This site posed a problem of mixed chemistry: nonpolar side chains, which favor burial, lay among charged ones, which are costly to bury without a partner. The target was a DUF416 family protein from Flavobacterium, and the binder was a nanobody. All structures and binding effects described here were computed, and none was measured.

Target sequence: MDNECFEFRDEISEKLVDLDDQKKTIFSLLICKRLFPNYVFFSKKYEYGDPSKLETIISTLFRDVLENNKTLKIDNYINIVENITPDTQDYDTILASFALDACTSILSTLYFLKDGDFENLVDVATYARDTVDMFIQERDDLDINDIQMDQLIEEDPFMQRELKRQFEVVDYLTNIKSESLSIIDLSSLRELAKDDIIDISLLRNV

Starting nanobody: QVQLVESGGGLVQVGGSLRLSCVVSGSDFNDYKVGWYRQAPGKRREMVADITDDGTPDYAGSVKGRFTISRDNAKKTSYLQMNNVKPEDTGVYYCRLIDLIEYWGQGTQVTVSS

Here is the predicted structure of the unmutated complex.
Amino acid sequence: MDNECFEFRDEISEKLVDLDDQKKTIFSLLICKRLFPNYVFFSKKYEYGDPSKLETIISTLFRDVLENNKTLKIDNYINIVENITPDTQDYDTILASFALDACTSILSTLYFLKDGDFENLVDVATYARDTVDMFIQERDDLDINDIQMDQLIEEDPFMQRELKRQFEVVDYLTNIKSESLSIIDLSSLRELAKDDIIDISLLRNV
Amino acid sequence: QVQLVESGGGLVQVGGSLRLSCVVSGSDFNDYKVGWYRQAPGKRREMVADITDDGTPDYAGSVKGRFTISRDNAKKTSYLQMNNVKPEDTGVYYCRLIDLIEYWGQGTQVTVSS
């Protein structure tokens, strides 16, 4: 149901808007981190892209935000990610869509850092939800015309976990003092969001 | 602070074997993916192998079947067993730890002689 997706976007946006840019960036990078294994799987199976470059970019952004350093190579990183992002029109597999969401989450984070456009940050949260939505539909072979499809997706343990941990991460970040984030804070945030976003091994035809 | 120390490099004859070690201090090693990378003079640093925190290895095509990566979490150590080495395996081998942030060791030289 379009209303449920719209309500999620509004709800997460309302909670994110009051975080400072450092905390917004951490929220976004934790999502990038849990989407990244989908790119690794796609890259290995289709012999496409460069997972090491994406991993280095994510790691550099984490280090910069933790050390309160401005990332100086944003345009270079955007060009790198764009060059190794799969075009889903070239592949007849949902795995390409998962890999795309992993790449676009990194791109949206980079554009947020470059331009300060808050909607790019909200997009990252939405890409995570969309990945889980697509996974559930594919795993269970759901009928887009079934009136219960939205409820089945909403009630699925994978969706419940993803939405819960997004809000728990935001709540944690909201309660941190305005001092710079510590490595201990980042470790606590990582525990809140540590599981992979989906489980590709549960898909039959990939 | 997190420190990575590689050892076990040296001179090895073509077709021979060598075992590299990476000892880690200052971190909870168990949560990290460990990687081995190499760099020949004038070339880019390239991935050789990595192993996830749960012990799942992955290899570059050029070393698959010849090299084996492993980890011993109790010793905070990763090993790279290099068998049937070739001249193209010559280079500086670096250990990498990554979860959110990556850390690198200083490197250890491997030289394959004919």

Numbering runs sequentially along each chain, without an antibody scheme. The binder's CDR3 loop made most of the initial contacts, with additional salt bridges from CDR1 and CDR2. Each candidate carried mutations of the parent sequence, meaning the best design up to that point.

## Candidate 1: position 101

Changing Ile101 to Gln in CDR3 was predicted to impair binding severely. Isoleucine had rested against target Phe62 and Arg63, whereas the mutant had no reliable placement. A polar amide probably made a poor cover for the aromatic ring. The parent sequence was kept.

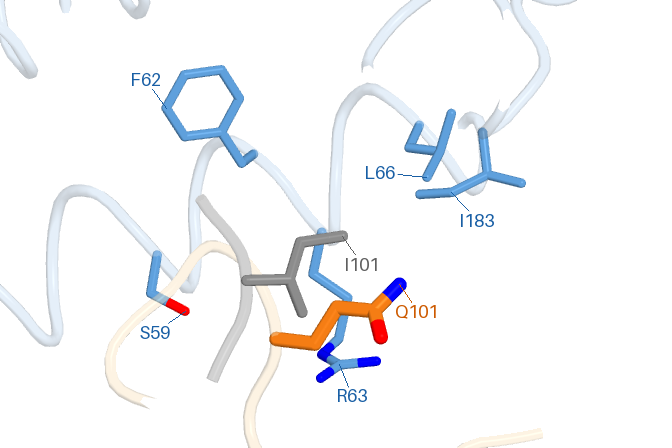
Ile101 to Gln, overlaid on the parent's pose near target Phe62 and Arg63, with the old side chain gray, the new one orange and target residues blue. Here and below, any dashes link polar atoms that lie close in one sampled model; the discussion ignores those that don't recur across predictions.

## Candidate 2: positions 98 and 103

With Ile98 to Asn and Tyr103 to Phe, both in CDR3, computed binding went down sharply. Ile98 had packed against target Glu55, while Tyr103 only grazed target Arg63. Losing nonpolar packing may have mattered, but the binder's position became uncertain and neither mutation was isolated. Both were dropped.

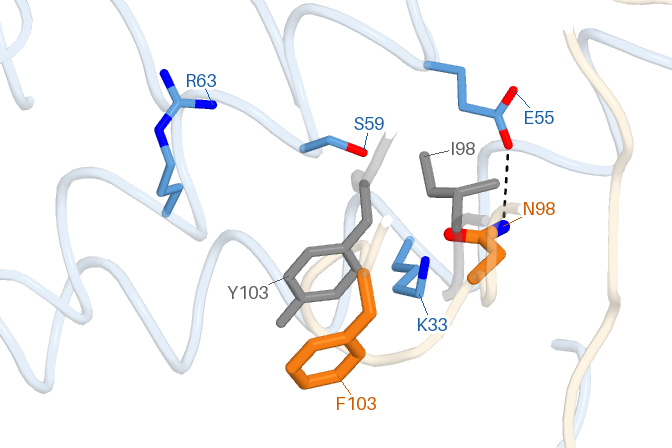
Ile98 to Asn and Tyr103 to Phe, near target Glu55 and Arg63.

## Candidate 3: positions 100 and 101

Leu100 to Ile with Ile101 to Phe greatly reduced predicted binding. Leu100 had nestled among target Leu30, Lys33, Phe62, Leu186 and Arg190, beside Ile101. Both replacements were hydrophobic, yet no dependable complex emerged, suggesting that shape mattered too. Neither was retained.

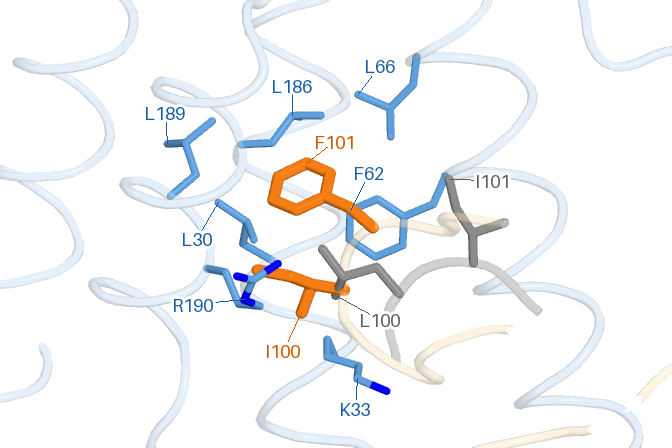
Leu100 to Ile and Ile101 to Phe, near target Leu30, Phe62 and Leu186.

## Candidate 4: positions 99 and 100

Asp99 to Tyr and Leu100 to Val were together predicted to impair binding heavily. Asp99 in CDR3 had formed a salt bridge with target Arg190 and a backbone hydrogen bond with target Lys33. Tyrosine removed the charge and valine shortened the neighboring side chain; either could explain the unresolved pose. The pair was discarded.

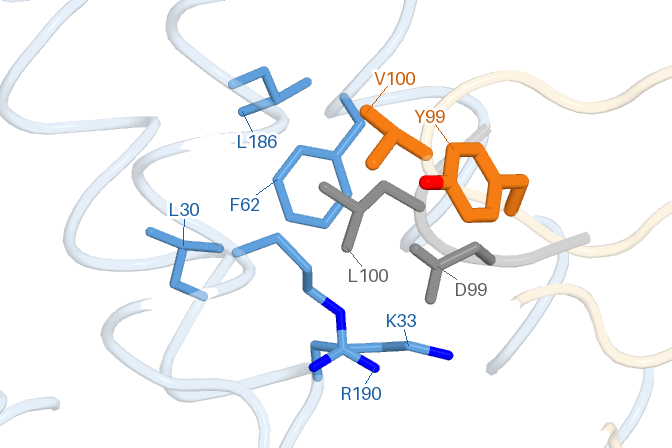
Asp99 to Tyr and Leu100 to Val, overlaid on the parent's pose near target Leu30, Lys33 and Arg190.

## Candidate 5: positions 33 and 98

After Lys33 to Glu in CDR1 and Ile98 to Leu, computed binding went down steeply. Both original binder residues had contacted target Glu55, the lysine through a salt bridge. Charge reversal plausibly introduced repulsion, though no trustworthy pose was available to show it. The parent sequence stood.

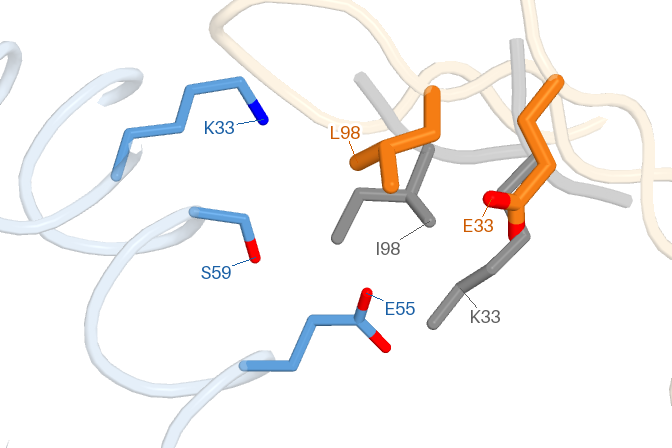
Lys33 to Glu and Ile98 to Leu, near target Glu55 and Ser59.

## Candidate 6: positions 58 and 98

Asp58 to Tyr in CDR2, combined with Ile98 to Leu, reduced predicted binding. Tyrosine could not replace the aspartate's salt bridge to target Lys44, and leucine reshaped the side chain facing target Glu55. The binder's placement was again unclear, and neither mutation was kept.

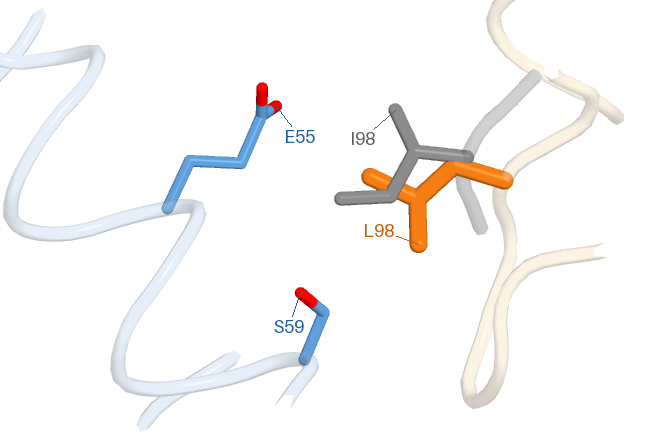
Ile98 to Leu, near target Glu55 and Ser59.

## Candidate 7: position 100

Leu100 to Phe was predicted to improve binding. The ring kept the leucine's partners: target Leu30, Phe62, Leu186, Lys33 and Arg190. It probably filled this hollow more completely, meeting both the hydrophobic residues and the nonpolar stems of the basic ones. This candidate became the parent sequence.

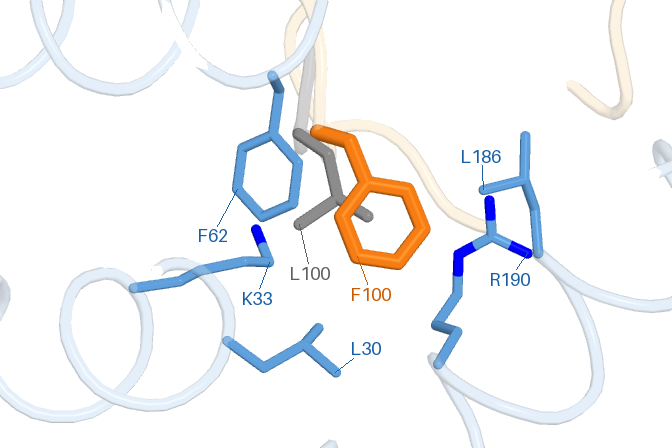
Leu100 to Phe, among target Leu30, Lys33, Phe62, Leu186 and Arg190.

## Candidate 8: positions 96 and 103

Predicted binding was much reduced by Arg96 to Thr and Tyr103 to Gln in CDR3. Arg96 had packed and paired with target Glu55, a role unsuited to short, neutral threonine. Tyr103 had scarcely reached the target, making the arginine the likelier loss, although the mutant's pose was unreliable. Both were dropped.

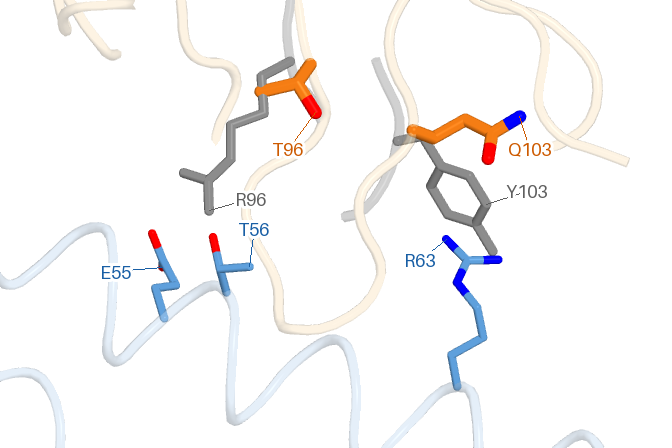
Arg96 to Thr and Tyr103 to Gln, overlaid on the parent's pose near target Glu55 and Arg63.

## Candidate 9: position 96

With Arg96 to Lys alone, computed binding went down drastically. Lysine retained the charge that had paired with target Glu55, yet the complex could not be modelled with confidence. Charge alone was apparently insufficient in this sequence, and the parent was kept.

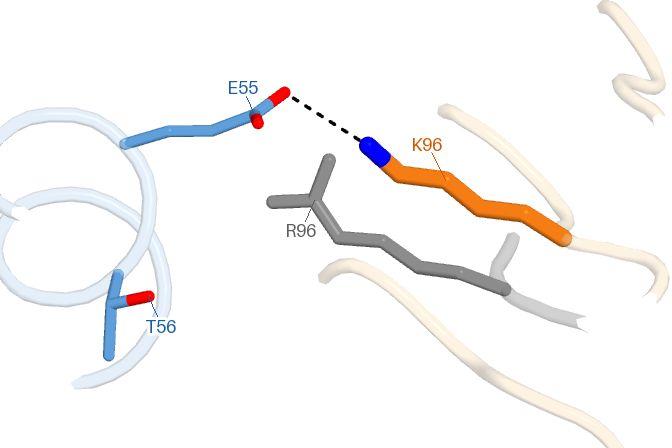
Arg96 to Lys, near target Glu55 and Thr56.

## Candidate 10: positions 31 and 34

Asp31 to Phe and Val34 to Ala, both in CDR1, improved predicted binding. Phenylalanine gave up a salt bridge to target Arg190 but still packed against it, as aromatic rings often do with arginine. Position 34 made no lasting target contact before or after, though an indirect effect remained possible. Both mutations entered the parent sequence.

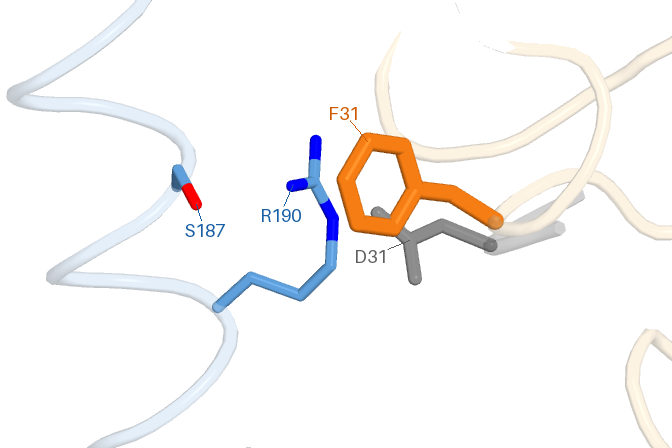
Asp31 to Phe, near target Ser187 and Arg190.

## Candidate 11: positions 58 and 102

Asp58 to Glu with Glu102 to Gln in CDR3 was predicted to impair binding. The longer Glu58 only brushed target Lys44, losing the salt bridge. Gln102 preserved the hydrogen bond to target Thr56 and the backbone bonds with target Ser59 and Arg63, but stopped packing against Thr56. Salt bridges from binder Lys33 to target Glu55 and from binder Asp99 to target Lys33 also vanished, suggesting a wider shift. Neither mutation was kept.

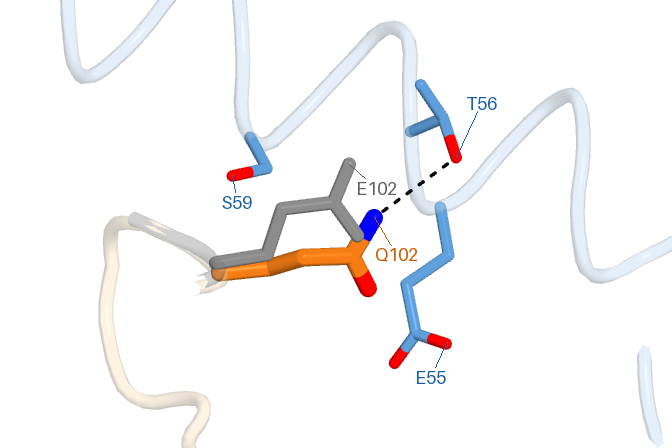
Glu102 to Gln, near target Glu55, Thr56 and Ser59.

## Candidate 12: positions 31 and 58

Computed binding went down with Phe31 to Gln and Asp58 to Gln. Gln31 maintained packing against target Arg190 and added a hydrogen bond, while Gln58 traded its salt bridge for glancing contact with target Val40 and Lys44. The new bond apparently did not offset the lost ring and charge. The parent sequence stayed.

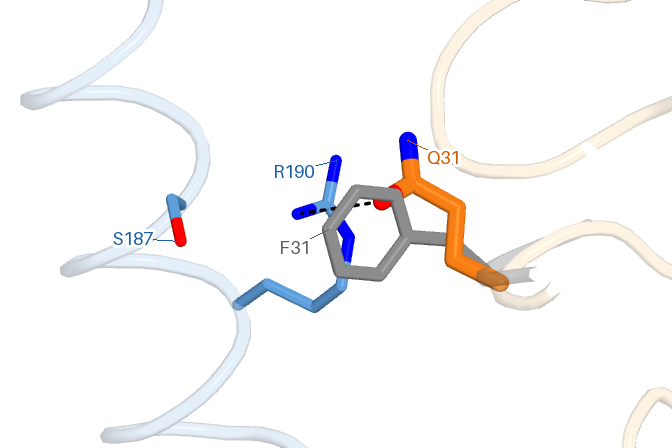
Phe31 to Gln, near target Ser187 and Arg190.

## Candidate 13: positions 96 and 98

Arg96 to Lys together with Ile98 to Val was predicted to improve binding. Lys96 kept the salt bridge to target Glu55 without the arginine's packing, and Val98 still packed there. Binder Tyr59 gained a backbone hydrogen bond with target Lys44, although binder Glu102 now lay near the like-charged Glu55. Lysine had fared badly in candidate 9, so the smaller valine or the intervening CDR1 mutations may have accommodated it. Both mutations were carried forward.

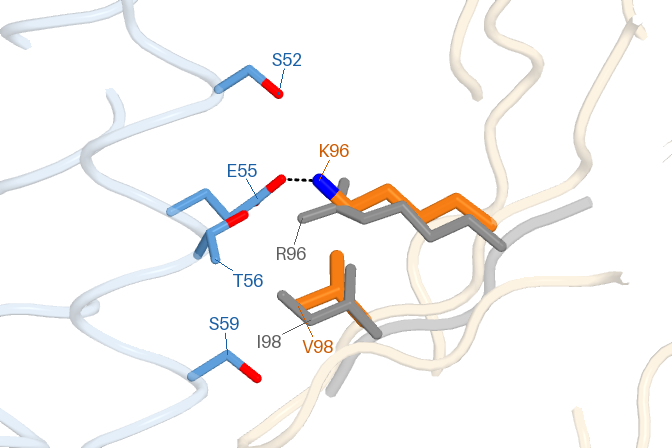
Arg96 to Lys and Ile98 to Val, near target Ser52, Glu55 and Thr56.

## Candidate 14: positions 33 and 101

Lys33 to Arg and Ile101 to Tyr strongly reduced predicted binding. Both brought bulkier groups, one to the salt bridge with target Glu55 and the other to the packing against target Phe62 and Arg63. Crowding was plausible, but no credible pose emerged. Both were discarded.

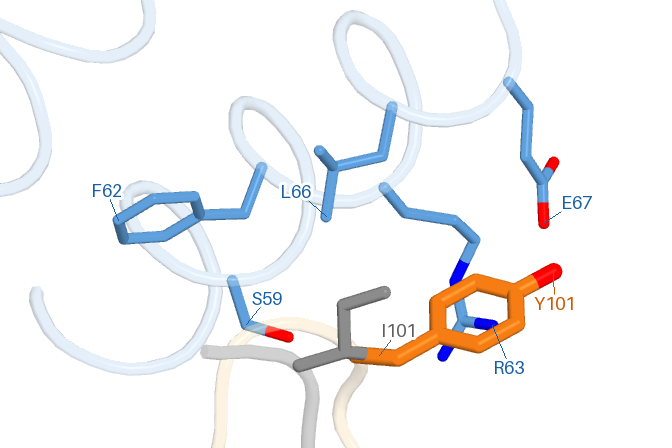
Ile101 to Tyr, overlaid on the parent's pose near target Phe62, Arg63 and Leu66.

## Candidate 15: positions 31 and 99

With Phe31 to Val and Asp99 to Trp, computed binding went far down. Val31 still touched target Arg190. Trp99 spread across target Leu30, Lys33, Arg190 and Lys194, with a backbone hydrogen bond to that Lys33, but forfeited the salt bridges to target Lys33 and Arg190. Binder Phe100 also lost contact with target Lys33. Broader packing seemed a poor substitute for charge pairing, and neither mutation was retained.

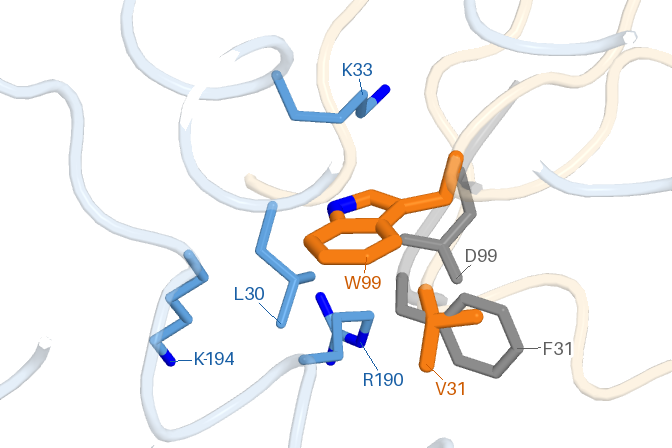
Phe31 to Val and Asp99 to Trp, near target Leu30, Lys33, Arg190 and Lys194.

## Candidate 16: positions 31 and 96

Phe31 to Asp and Lys96 to Arg, both reversions, were predicted to impair binding greatly. Asp31 touched target Arg190 without recovering its earlier salt bridge. Arg96 still paired with target Glu55, and binder Glu102 no longer crowded that acid. These contacts did not explain so large a drop. The parent sequence was kept.

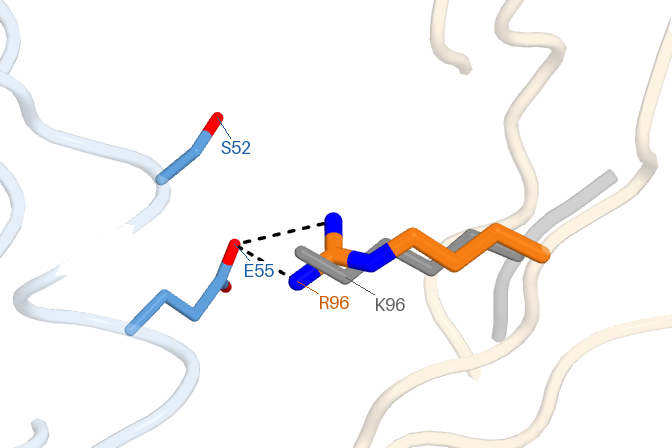
Lys96 to Arg, near target Ser52 and Glu55.

## The resulting design

Candidate 13 was the best overall, with a confidently modelled interface and predicted binding greatly improved over the start. It carried Asp31 to Phe, Val34 to Ala, Arg96 to Lys, Ile98 to Val and Leu100 to Phe.

Final nanobody: QVQLVESGGGLVQVGGSLRLSCVVSGSDFNFYKAGWYRQAPGKRREMVADITDDGTPDYAGSVKGRFTISRDNAKKTSYLQMNNVKPEDTGVYYCKLVDFIEYWGQGTQVTVSS

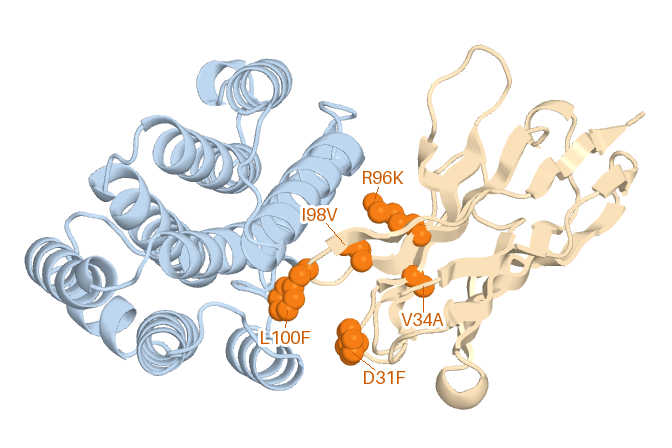
The whole final complex, with the target pale blue, the binder pale orange and side chains differing from the start as orange spheres.

The predictions favored a hydrophobic CDR3 center: binder Phe100 in the hollow around target Leu30, Phe62 and Leu186, and aliphatic Ile101 against target Phe62 and Arg63. Around it they favored matched charges, with binder Lys33 and Lys96 facing target Glu55, binder Asp99 between target Lys33 and Arg190, and short, acidic binder Asp58 at target Lys44. Binder Glu102 supplied hydrogen bonds along the neighboring target helix. Aromatic Phe31 against target Arg190 and compact Val98 beside Lys96 were also favored, though each arrived with another mutation.

The predictions argued against glutamine at binder position 101 and, less directly because mutations were paired, against rings at 101, beta-branched residues at 100, and removing the charges at 33, 58, 96 or 99. They also cautioned against assuming that lysine and arginine were interchangeable at position 96, where the preference appeared to depend on the surrounding sequence.